The target, whose residues appear without a chain prefix, is a glycosyltransferase family 2 protein from Xanthomonas oryzae: MDRPRILHCITVYNGRAFVPPAIESALRLDQQEAQIDVLVLDDASPEPGWSEELSAFCKERGVMYYCTPRNLGIPRNVSLGMLTAVKRGYDYVVISNSDVLYPET

The starting antibody Fv, with heavy (HC) and light (LC) chains each numbered sequentially, is: VH: EVQLQQSGAELVRAGSSVKMSCKASGYTDDLYNINWVKQRPGQGLEWIGYIFPEFGDTKYNEKFKGKTTLTVDKSSSTAYMQLRSLTSEDSAVYFCARNDPFTSSNGFDYWGQGTTLTVSS VL: DISMTQGTSSLSARLGDRVTISCRASQDIKNNLNWYQQKPDGTVSLLIYYANKLQSGVPSRFSGSGSGTDYSLTISTLEQEDIATYFCQQGYSYPWTFGGGTKLEIK

The two are predicted to dock like this:
């Protein structure tokens, strides 16, 4: 049996200054004991051009990205993250805000 | 195997409405967008919009927003597209196609066979 | 809206030829470029996604290249089954848009 699969969801609303560092910090997490996929959940950030820029940033780094068609709030994004983890066969889900930085270990 | 099975050809009068279907099978989650694409004879492809079946969320190309309504019946895994106030400009083949909204690909990896709509005067 | 231009609406080539189909976007689409094949019977399938990634089950004679605004689809050795119309599509910004198509014929 291989390493457990973890879906790490990062919720986003605007946050141009701190979202990219949070994503890169999540990507540096040690995967020796687990396979970690990152999913960025953008709650229809209103800042012009930001959602397109963030989507491209994620795609360049192999990070999954979803932007709701309109602002639906944090609980809806949390529900989507959990549902995605169940439906796509993840063992665990981690949900965090975009202003969290993780240690590399 | 993933399949998108579309409803049969339609011949309808101008001014009426039509509703066509796209039944999904062969995959186990409802976390794929169902997109609709128009192709007029000898012409290219136009994206109409999508619906996200799990929540019923929709996004429309503004060109089609007053013309179309996208819905889904989750229990039957069937997406629907209604076209209203039909004119000859609506005569086309309509495809449904899925994409995974979460991956780096916004490509439509599976397509239905198409539904031909002919609008008569 | 981002317009997608395929500069050639039809191409004729011989079996075994190397064929290249071009596609230009009206702005940088950050490699969010997909290629589709529509067979004469109307069947549509995905060939290439994200500019250069081969969809599962697609023959390796197909490849994609390009960046920014300029993209290409290449068939290294043309086969009879490759008779089709080829469309590019950008998935960067809504509304998603398609090129006008390039019809490929065998001469």
């Amino acid at each position: 049996m291989d390493r457990p699969r973890i879906l790490h969801c990062i919720t986003v609303y605007n946050g141009r200054a701190f979202v990219p560092p949070a994503i890169e910090s999540a990507l540096r997490l040690d995967q020796q004991e687990a396979q970690i996929d990152v999913l960025v959940l953008d709650d229809a950030s209103p800042e012009p051009g930001w959602s397109e820029e963030l989507s491209a940033f994620c795609k360049e780094r192999g990070v999954m990205y979803y932007c709701t068609p309109r602002n639906l709030g944090i609980p809806r994004n949390v529900s989507l993250g959990m549902l995605t983890a169940v439906k796509r066969g993840y063992d665990y889900v981690v949900i965090s805000n975009s202003d969290v930085l993780y240690p590399e270990t | 195997e993933v399949q998108l099975q579309q409803s049969g050809a339609e011949l309808v009068r101008a001014g009426s409405s039509v509703k066509m279907s796209c039944k999904a099978s062969g995959y186990t989650d409802d976390l794929y967008n169902i997109n609709w694409v128009k192709q007029r004879p000898g012409q290219g492809l136009e994206w109409i919009g999508y619906i996200f079946p799990e929540f019923g969320d929709t996004k429309y190309n503004e060109k089609f927003k007053g013309k179309t309504t996208l819905t889904v019946d989750k229990s039957s895994s069937t997406a629907y597209m209604q076209l209203r106030s039909l004119t000859s400009e609506d005569s086309a083949v309509y495809f449904c196609a899925r994409n995974d909204p979460f991956t780096s690909s916004n490509g439509f990896d599976y397509w239905g066979q198409g539904t031909t709509l002919t609008v008569s005067s | 809206d981002i317009s997608m231009t395929q500069g050639t609406s039809s191409l004729s080539a011989r079996l075994g030829d190397r064929v290249t189909i071009s596609c230009r976007a009206s702005q940088d689409i950050k490699n969010n470029l997909n290629w589709y094949q529509q067979k004469p019977d109307g069947t549509v399938s995905l060939l290439i996604y994200y500019a250069n990634k081969l969809q599962s089950g697609v023959p390796s004679r197909f490849s994609g290249s390009g960046s920014g605004t300029d993209y290409s689809l290449t068939i290294s050795t043309l086969e009879q089954e490759d008779i089709a119309t080829y469309f590019c599509q950008q998935g960067y910004s809504y509304p998603w848009t398609f090129g006008g198509g390039t019809k490929l014929e065998i001469k």

Every structure and outcome here is predicted, and none comes from measurement.

Q: HC S104, in CDR-H3, rests against target K59. Is HC S104T predicted to harm or help the complex?

A: Neither; it is roughly neutral. Threonine keeps K59 and reaches G62, while LC N32 loses its packing on K59, probably an even trade.

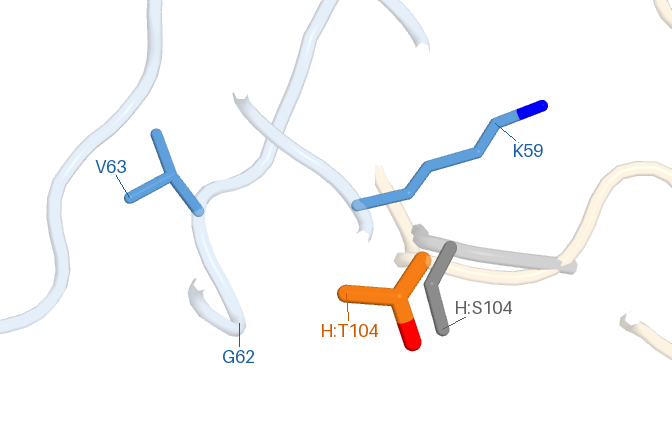
HC S104T near K59 and G62, with the old side chain gray, the new one orange and target residues blue. In every panel, a dashed line is a polar contact in that particular model; the text goes by what most predictions agree on, which may be fewer bonds.

Q: HC F55, in CDR-H2, lies on R76 and L80 of a target helix. Is HC F55Y worth pursuing for predicted binding?

A: Not for binding, which looks unchanged. The ring keeps both contacts, and the hydroxyl apparently adds little.

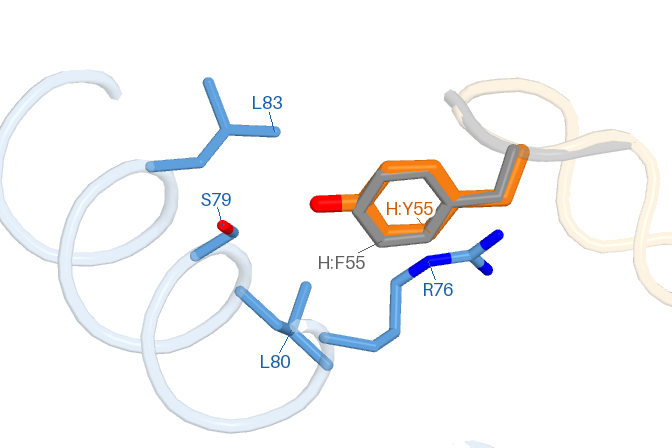
HC F55Y beside R76 and L80.

Q: HC L31 packs against L83, T84 and K87, and LC Y92 against E52; HC Y50 grazes P69, and HC T103 grazes K59. Do HC L31K, HC Y50R, HC T103H and LC Y92I make a stronger or weaker predicted binder than the template, the best design so far?

A: A far weaker one, with no reliable placement on the target. Lysine near K87 and R88 may be repelled, but no change is tested alone.

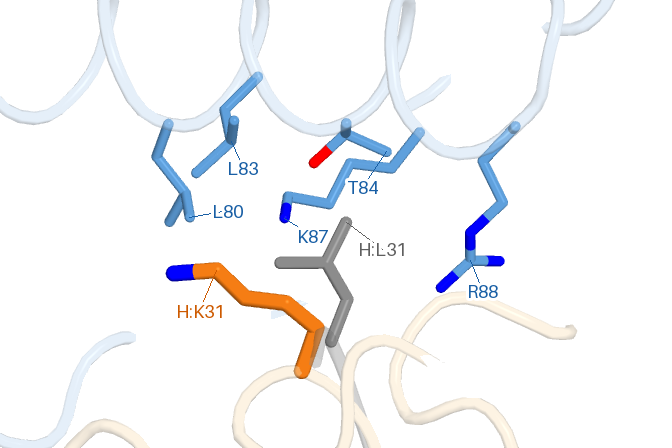
HC L31K with L83, T84, K87 and R88.

Q: HC L31 and HC F55 lie along the L80 helix, HC D100 forms a salt bridge with R88, and HC P101 touches Y66. Can I order HC L31Y, HC F55I, HC D100N and HC P101V together without expecting to lose binding?

A: No, predicted binding drops sharply, and the docking becomes uncertain. Removing a charge partner for R88 while reshaping three packing residues may be too disruptive.

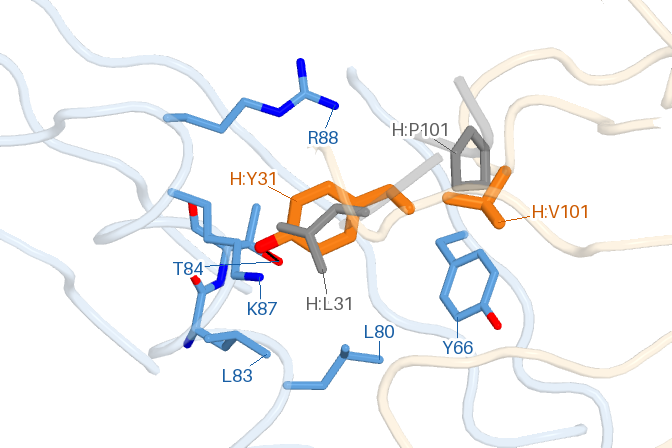
HC L31Y and HC P101V near Y66, L83 and K87.

Q: HC L31 and HC F52 cover the helix from L80 to K87, LC Y50 meets K59, and LC S93 brushes E52. Good or bad for predicted binding: HC L31I, HC F52S, LC Y50F and LC S93N?

A: Bad. The binder shifts, with HC I31 moving to Y66 and L80 and LC F50 to G62, while HC S52 and LC N93 hold nothing steadily. HC F55 leaves R76 and L80, so poorer coverage of this helix may contribute.

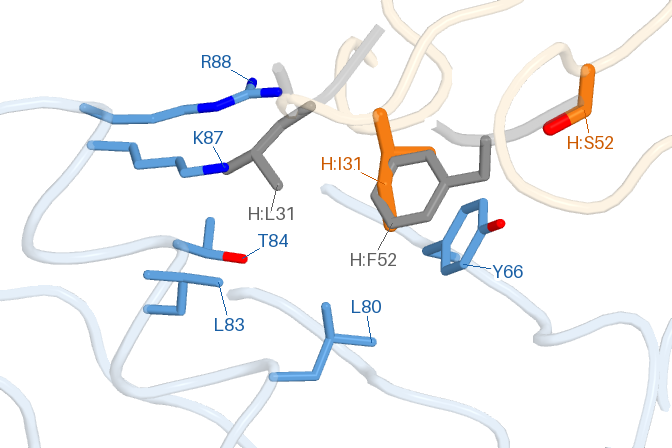
HC L31I and HC F52S near Y66, L80 and L83.

Q: LC K30, in CDR-L1, touches A56, while LC Q55 has no lasting target contact. What happens to predicted affinity with LC K30R and LC Q55H?

A: It rises, and this mutant becomes the template. LC R30 keeps A56 and forms salt bridges with E53 and E60, whereas LC H55 makes no steady contact. Arginine's broad charged tip, spanning two glutamates on one helix, is the likelier cause, though the changes are not separated.

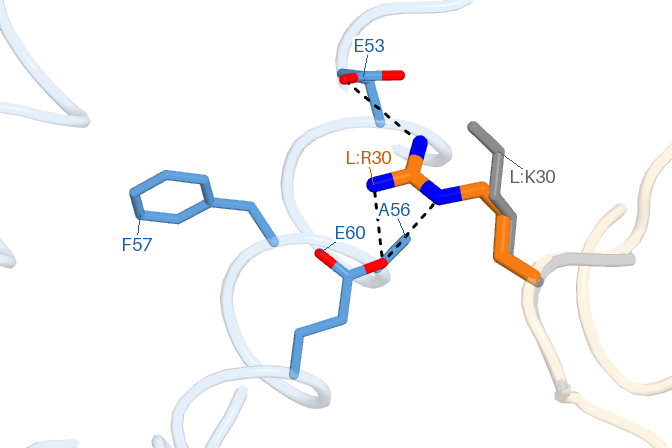
LC K30R with E53, A56 and E60.

Q: HC L31 sits on L83, T84 and K87, while HC S104, LC N32 and, faintly, LC G91 meet K59. Are HC L31G, HC S104T, LC N32T and LC G91D together predicted to harm or help?

A: Neither. HC G31 gives up that packing, and LC T32 and LC D91 have no steady partner. New contacts may compensate: HC T104 makes a backbone hydrogen bond with K59, and HC F52 and HC F55 reach Y66.

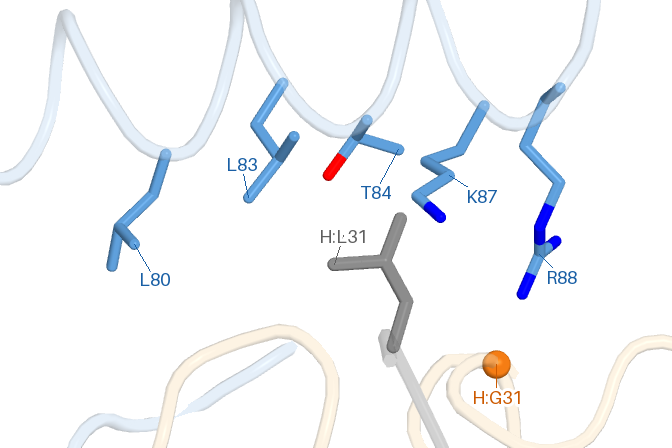
HC L31G beside L83, T84 and K87.

Q: HC T58 skims P69, and HC S104, LC N32 and LC G91 sit around K59. Is a mutant with HC T58S, HC S104G, LC N32S and LC G91S worth pursuing for predicted binding?

A: Not for binding; it matches the template. LC S32 preserves the hydrogen bond to K59, and HC G104 adds a backbone one, suggesting that small residues suffice here.

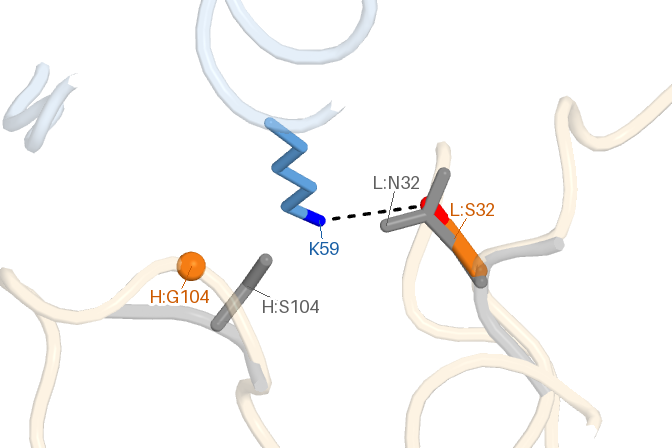
LC N32S and HC S104G around K59.

Q: HC S104 still leans on K59. Is HC S104K a stronger or weaker predicted binder than the template?

A: Neither; it is equivalent. The lysine finds no stable partner, and HC F102 loses its backbone hydrogen bond with Y65, apparently at little cost.

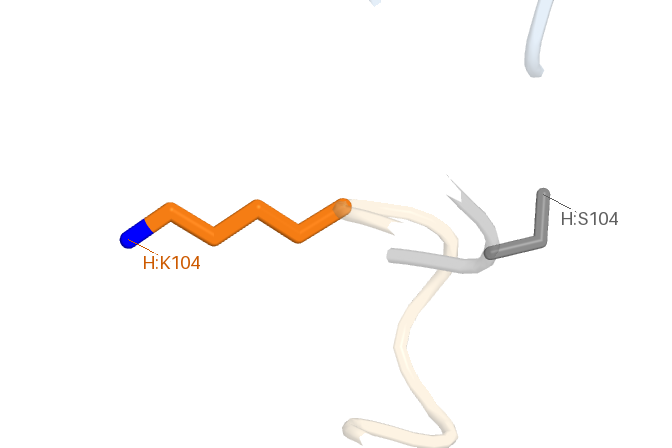
HC S104K, with the old binder laid onto the new pose and no target residue close enough to draw.

Q: HC F102, in CDR-H3, nestles among L39, M64, Y66, L80 and R88 and pairs its backbone with Y65. Can I order HC F102L without expecting to lose binding?

A: Yes, predicted binding holds steady. Leucine keeps only M64 and Y66, while HC S104 gains a backbone hydrogen bond with K59. This largely hydrophobic site seems not to require a ring.

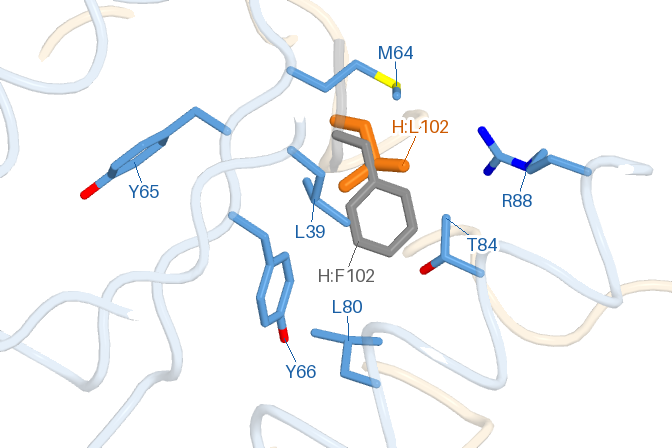
HC F102L among L39, M64, Y66 and L80.

Q: HC F102 occupies that same site between the target's strands and helix. Good or bad for predicted binding: HC F102Y?

A: Bad. Tyrosine keeps most contacts and hydrogen-bonds to T84, but loses L80. Burying its hydroxyl may cost more than the new bond repays.

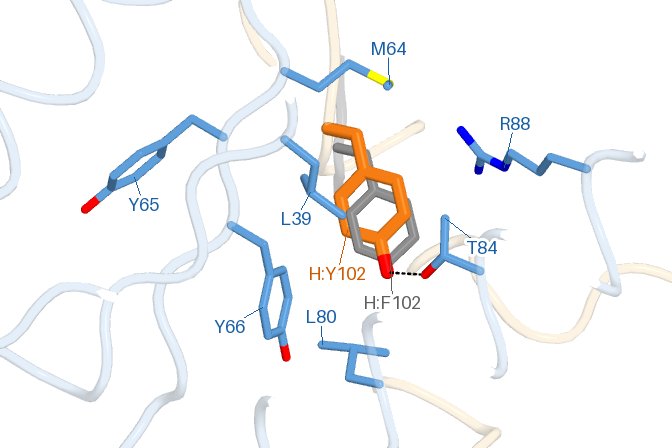
HC F102Y with L39, Y66, L80 and T84.

Q: With HC F102 in its hydrophobic site and HC S104 against K59, what happens to predicted affinity on introducing HC F102D and HC S104W?

A: It falls steeply, and no dependable complex emerges. A charge among nonpolar side chains is a plausible cause, though the bulky tryptophan may also interfere.

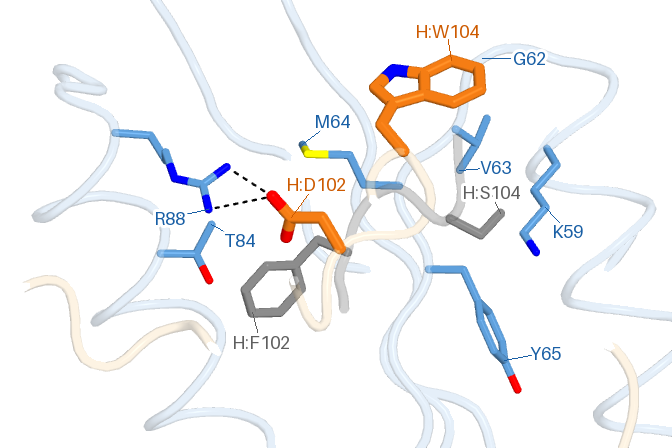
HC F102D and HC S104W near K59, M64 and R88.

Q: HC Y32, in CDR-H1, only grazes R88. Is HC Y32F predicted to harm or help the complex?

A: Neither. Phenylalanine grazes R88 too, so the hydroxyl seems dispensable, although HC F102 loses its own contact with R88.

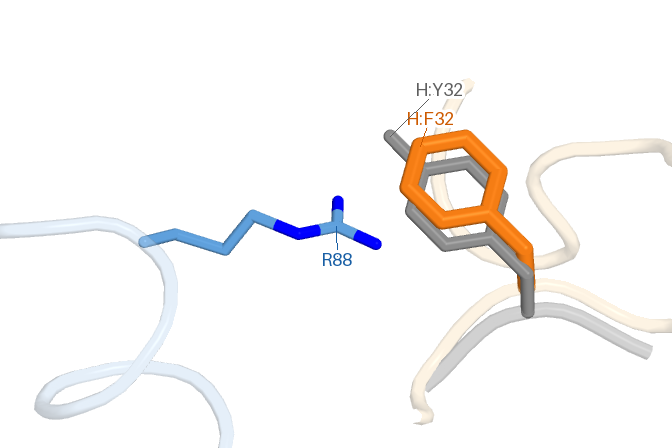
HC Y32F beside R88.

Q: HC D57 pairs with R76, HC F102 fills the hydrophobic site, LC R30 bridges E53 and E60, and LC S93 hydrogen-bonds to E52. Is a mutant with HC D57P, HC F102L, LC R30K and LC S93P worth pursuing?

A: No, predicted binding is far worse, with no trustworthy binding mode. HC F102L is tolerated alone, so suspicion falls on disrupted polar contacts and two prolines that could distort their loops.

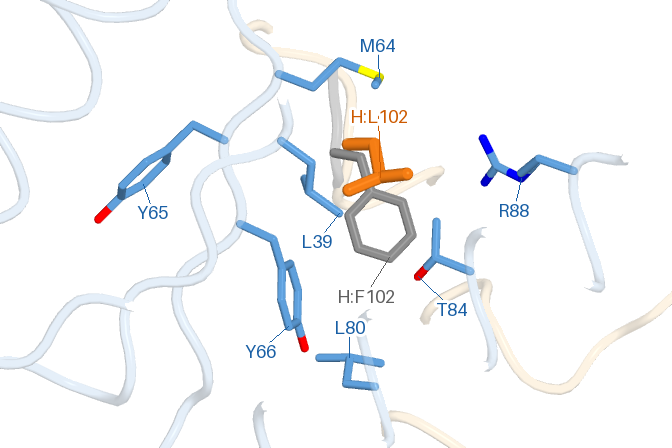
HC F102L with L39, M64 and Y66.

Q: HC P101 rests on Y66, and LC N32 hydrogen-bonds to K59. Do HC P101R and LC N32W make a stronger or weaker predicted binder?

A: A weaker one. HC R101 hydrogen-bonds to Y66 and reaches L80, but LC W32 merely packs against K59, and the HC F102 backbone bond with Y65 disappears. Losing proline's rigidity or crowding K59 could outweigh the added contacts.

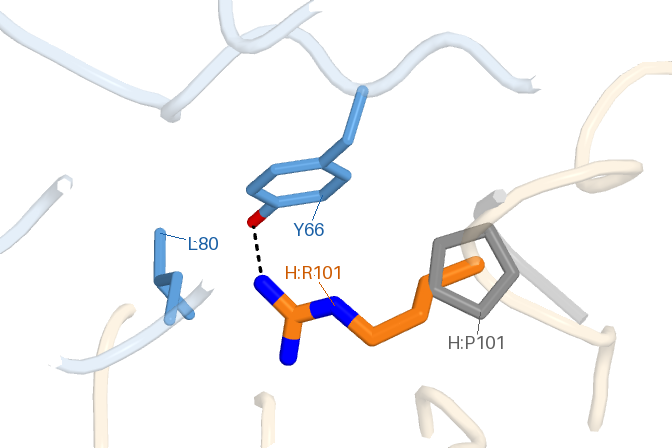
HC P101R beside Y66 and L80.

Q: HC N99 and HC S105 have no steady target contact, HC F102 sits in the hydrophobic site, and LC G91 brushes K59. Can I order HC N99Y, HC F102L, HC S105Y and LC G91D together without expecting to lose binding?

A: Yes, predicted binding improves, and all four enter the template. HC Y105 packs against K59 and hydrogen-bonds to its backbone, HC L102 holds L39 and Y66, and HC S104 now engages G62. HC Y99 and LC D91 only skim K59. The new tyrosine contacts at HC 105 are a plausible contributor, but the gain belongs to the set.

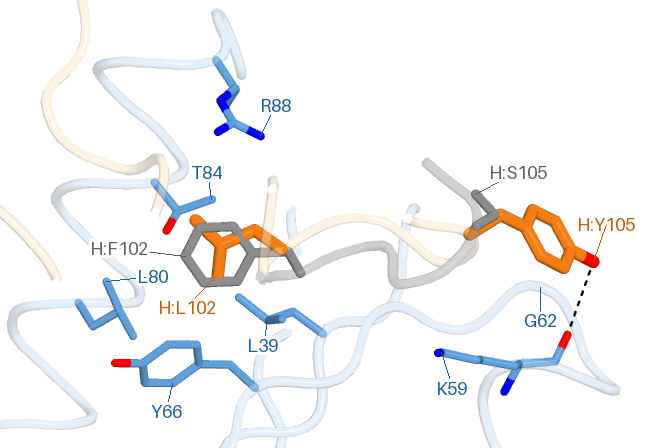
HC F102L and HC S105Y with L39, K59, G62 and Y66.

Q: HC S104 now packs on G62 and hydrogen-bonds to its backbone. Good or bad for predicted binding: HC S104K?

A: Good, and the change is kept. Lysine forms a salt bridge with D37 and lies along G62 and M64, while HC L102 gains a backbone hydrogen bond with R88. This change was neutral earlier, so the remodelled CDR-H3 probably brings D37 within reach.

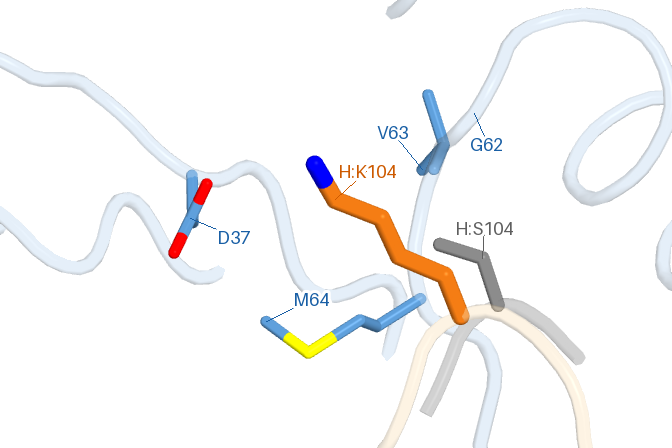
HC S104K with D37, G62 and M64.

That mutant is the best overall, with predicted binding far better than the start. It carries HC N99Y, HC F102L, HC S104K, HC S105Y, LC K30R, LC Q55H and LC G91D: VH: EVQLQQSGAELVRAGSSVKMSCKASGYTDDLYNINWVKQRPGQGLEWIGYIFPEFGDTKYNEKFKGKTTLTVDKSSSTAYMQLRSLTSEDSAVYFCARYDPLTKYNGFDYWGQGTTLTVSS VL: DISMTQGTSSLSARLGDRVTISCRASQDIRNNLNWYQQKPDGTVSLLIYYANKLHSGVPSRFSGSGSGTDYSLTISTLEQEDIATYFCQQDYSYPWTFGGGTKLEIK

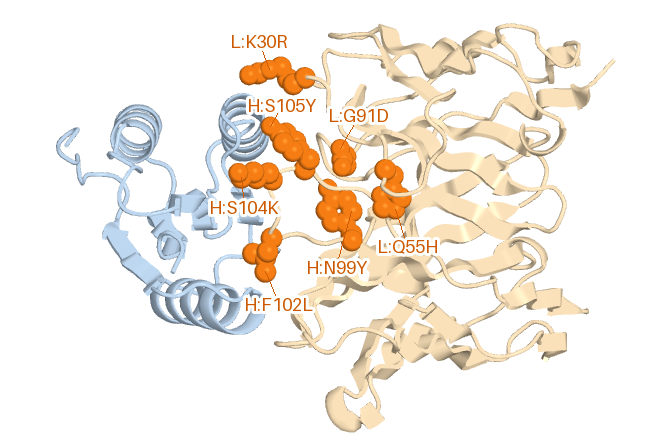
The final complex, with the target pale blue, the binder pale orange and changed side chains as orange spheres.

The predictions favor nonpolar coverage of the target's strands and neighboring helix: leucine or phenylalanine at HC 102 against L39, Y66 and L80, supported by HC P101, aromatic rings at HC 52 and HC 55, and HC L31, although one mutant tolerates glycine there.

Around this core, they favor complementary charges: HC D29 and HC D100 for R88, HC D57 for R76, LC R30 for E53 and E60, and HC K104 for D37 once the loop is remodelled. Target K59 is well served by HC Y105, LC Y50 and a small hydrogen-bonding residue such as LC N32.

They disfavor tyrosine at HC 102. More tentatively, since these changes come in groups, avoid a charge at HC 102 or HC 31, removal of the aspartates facing target arginines, proline at HC 57 or LC 93, arginine at HC 101, and tryptophan beside K59.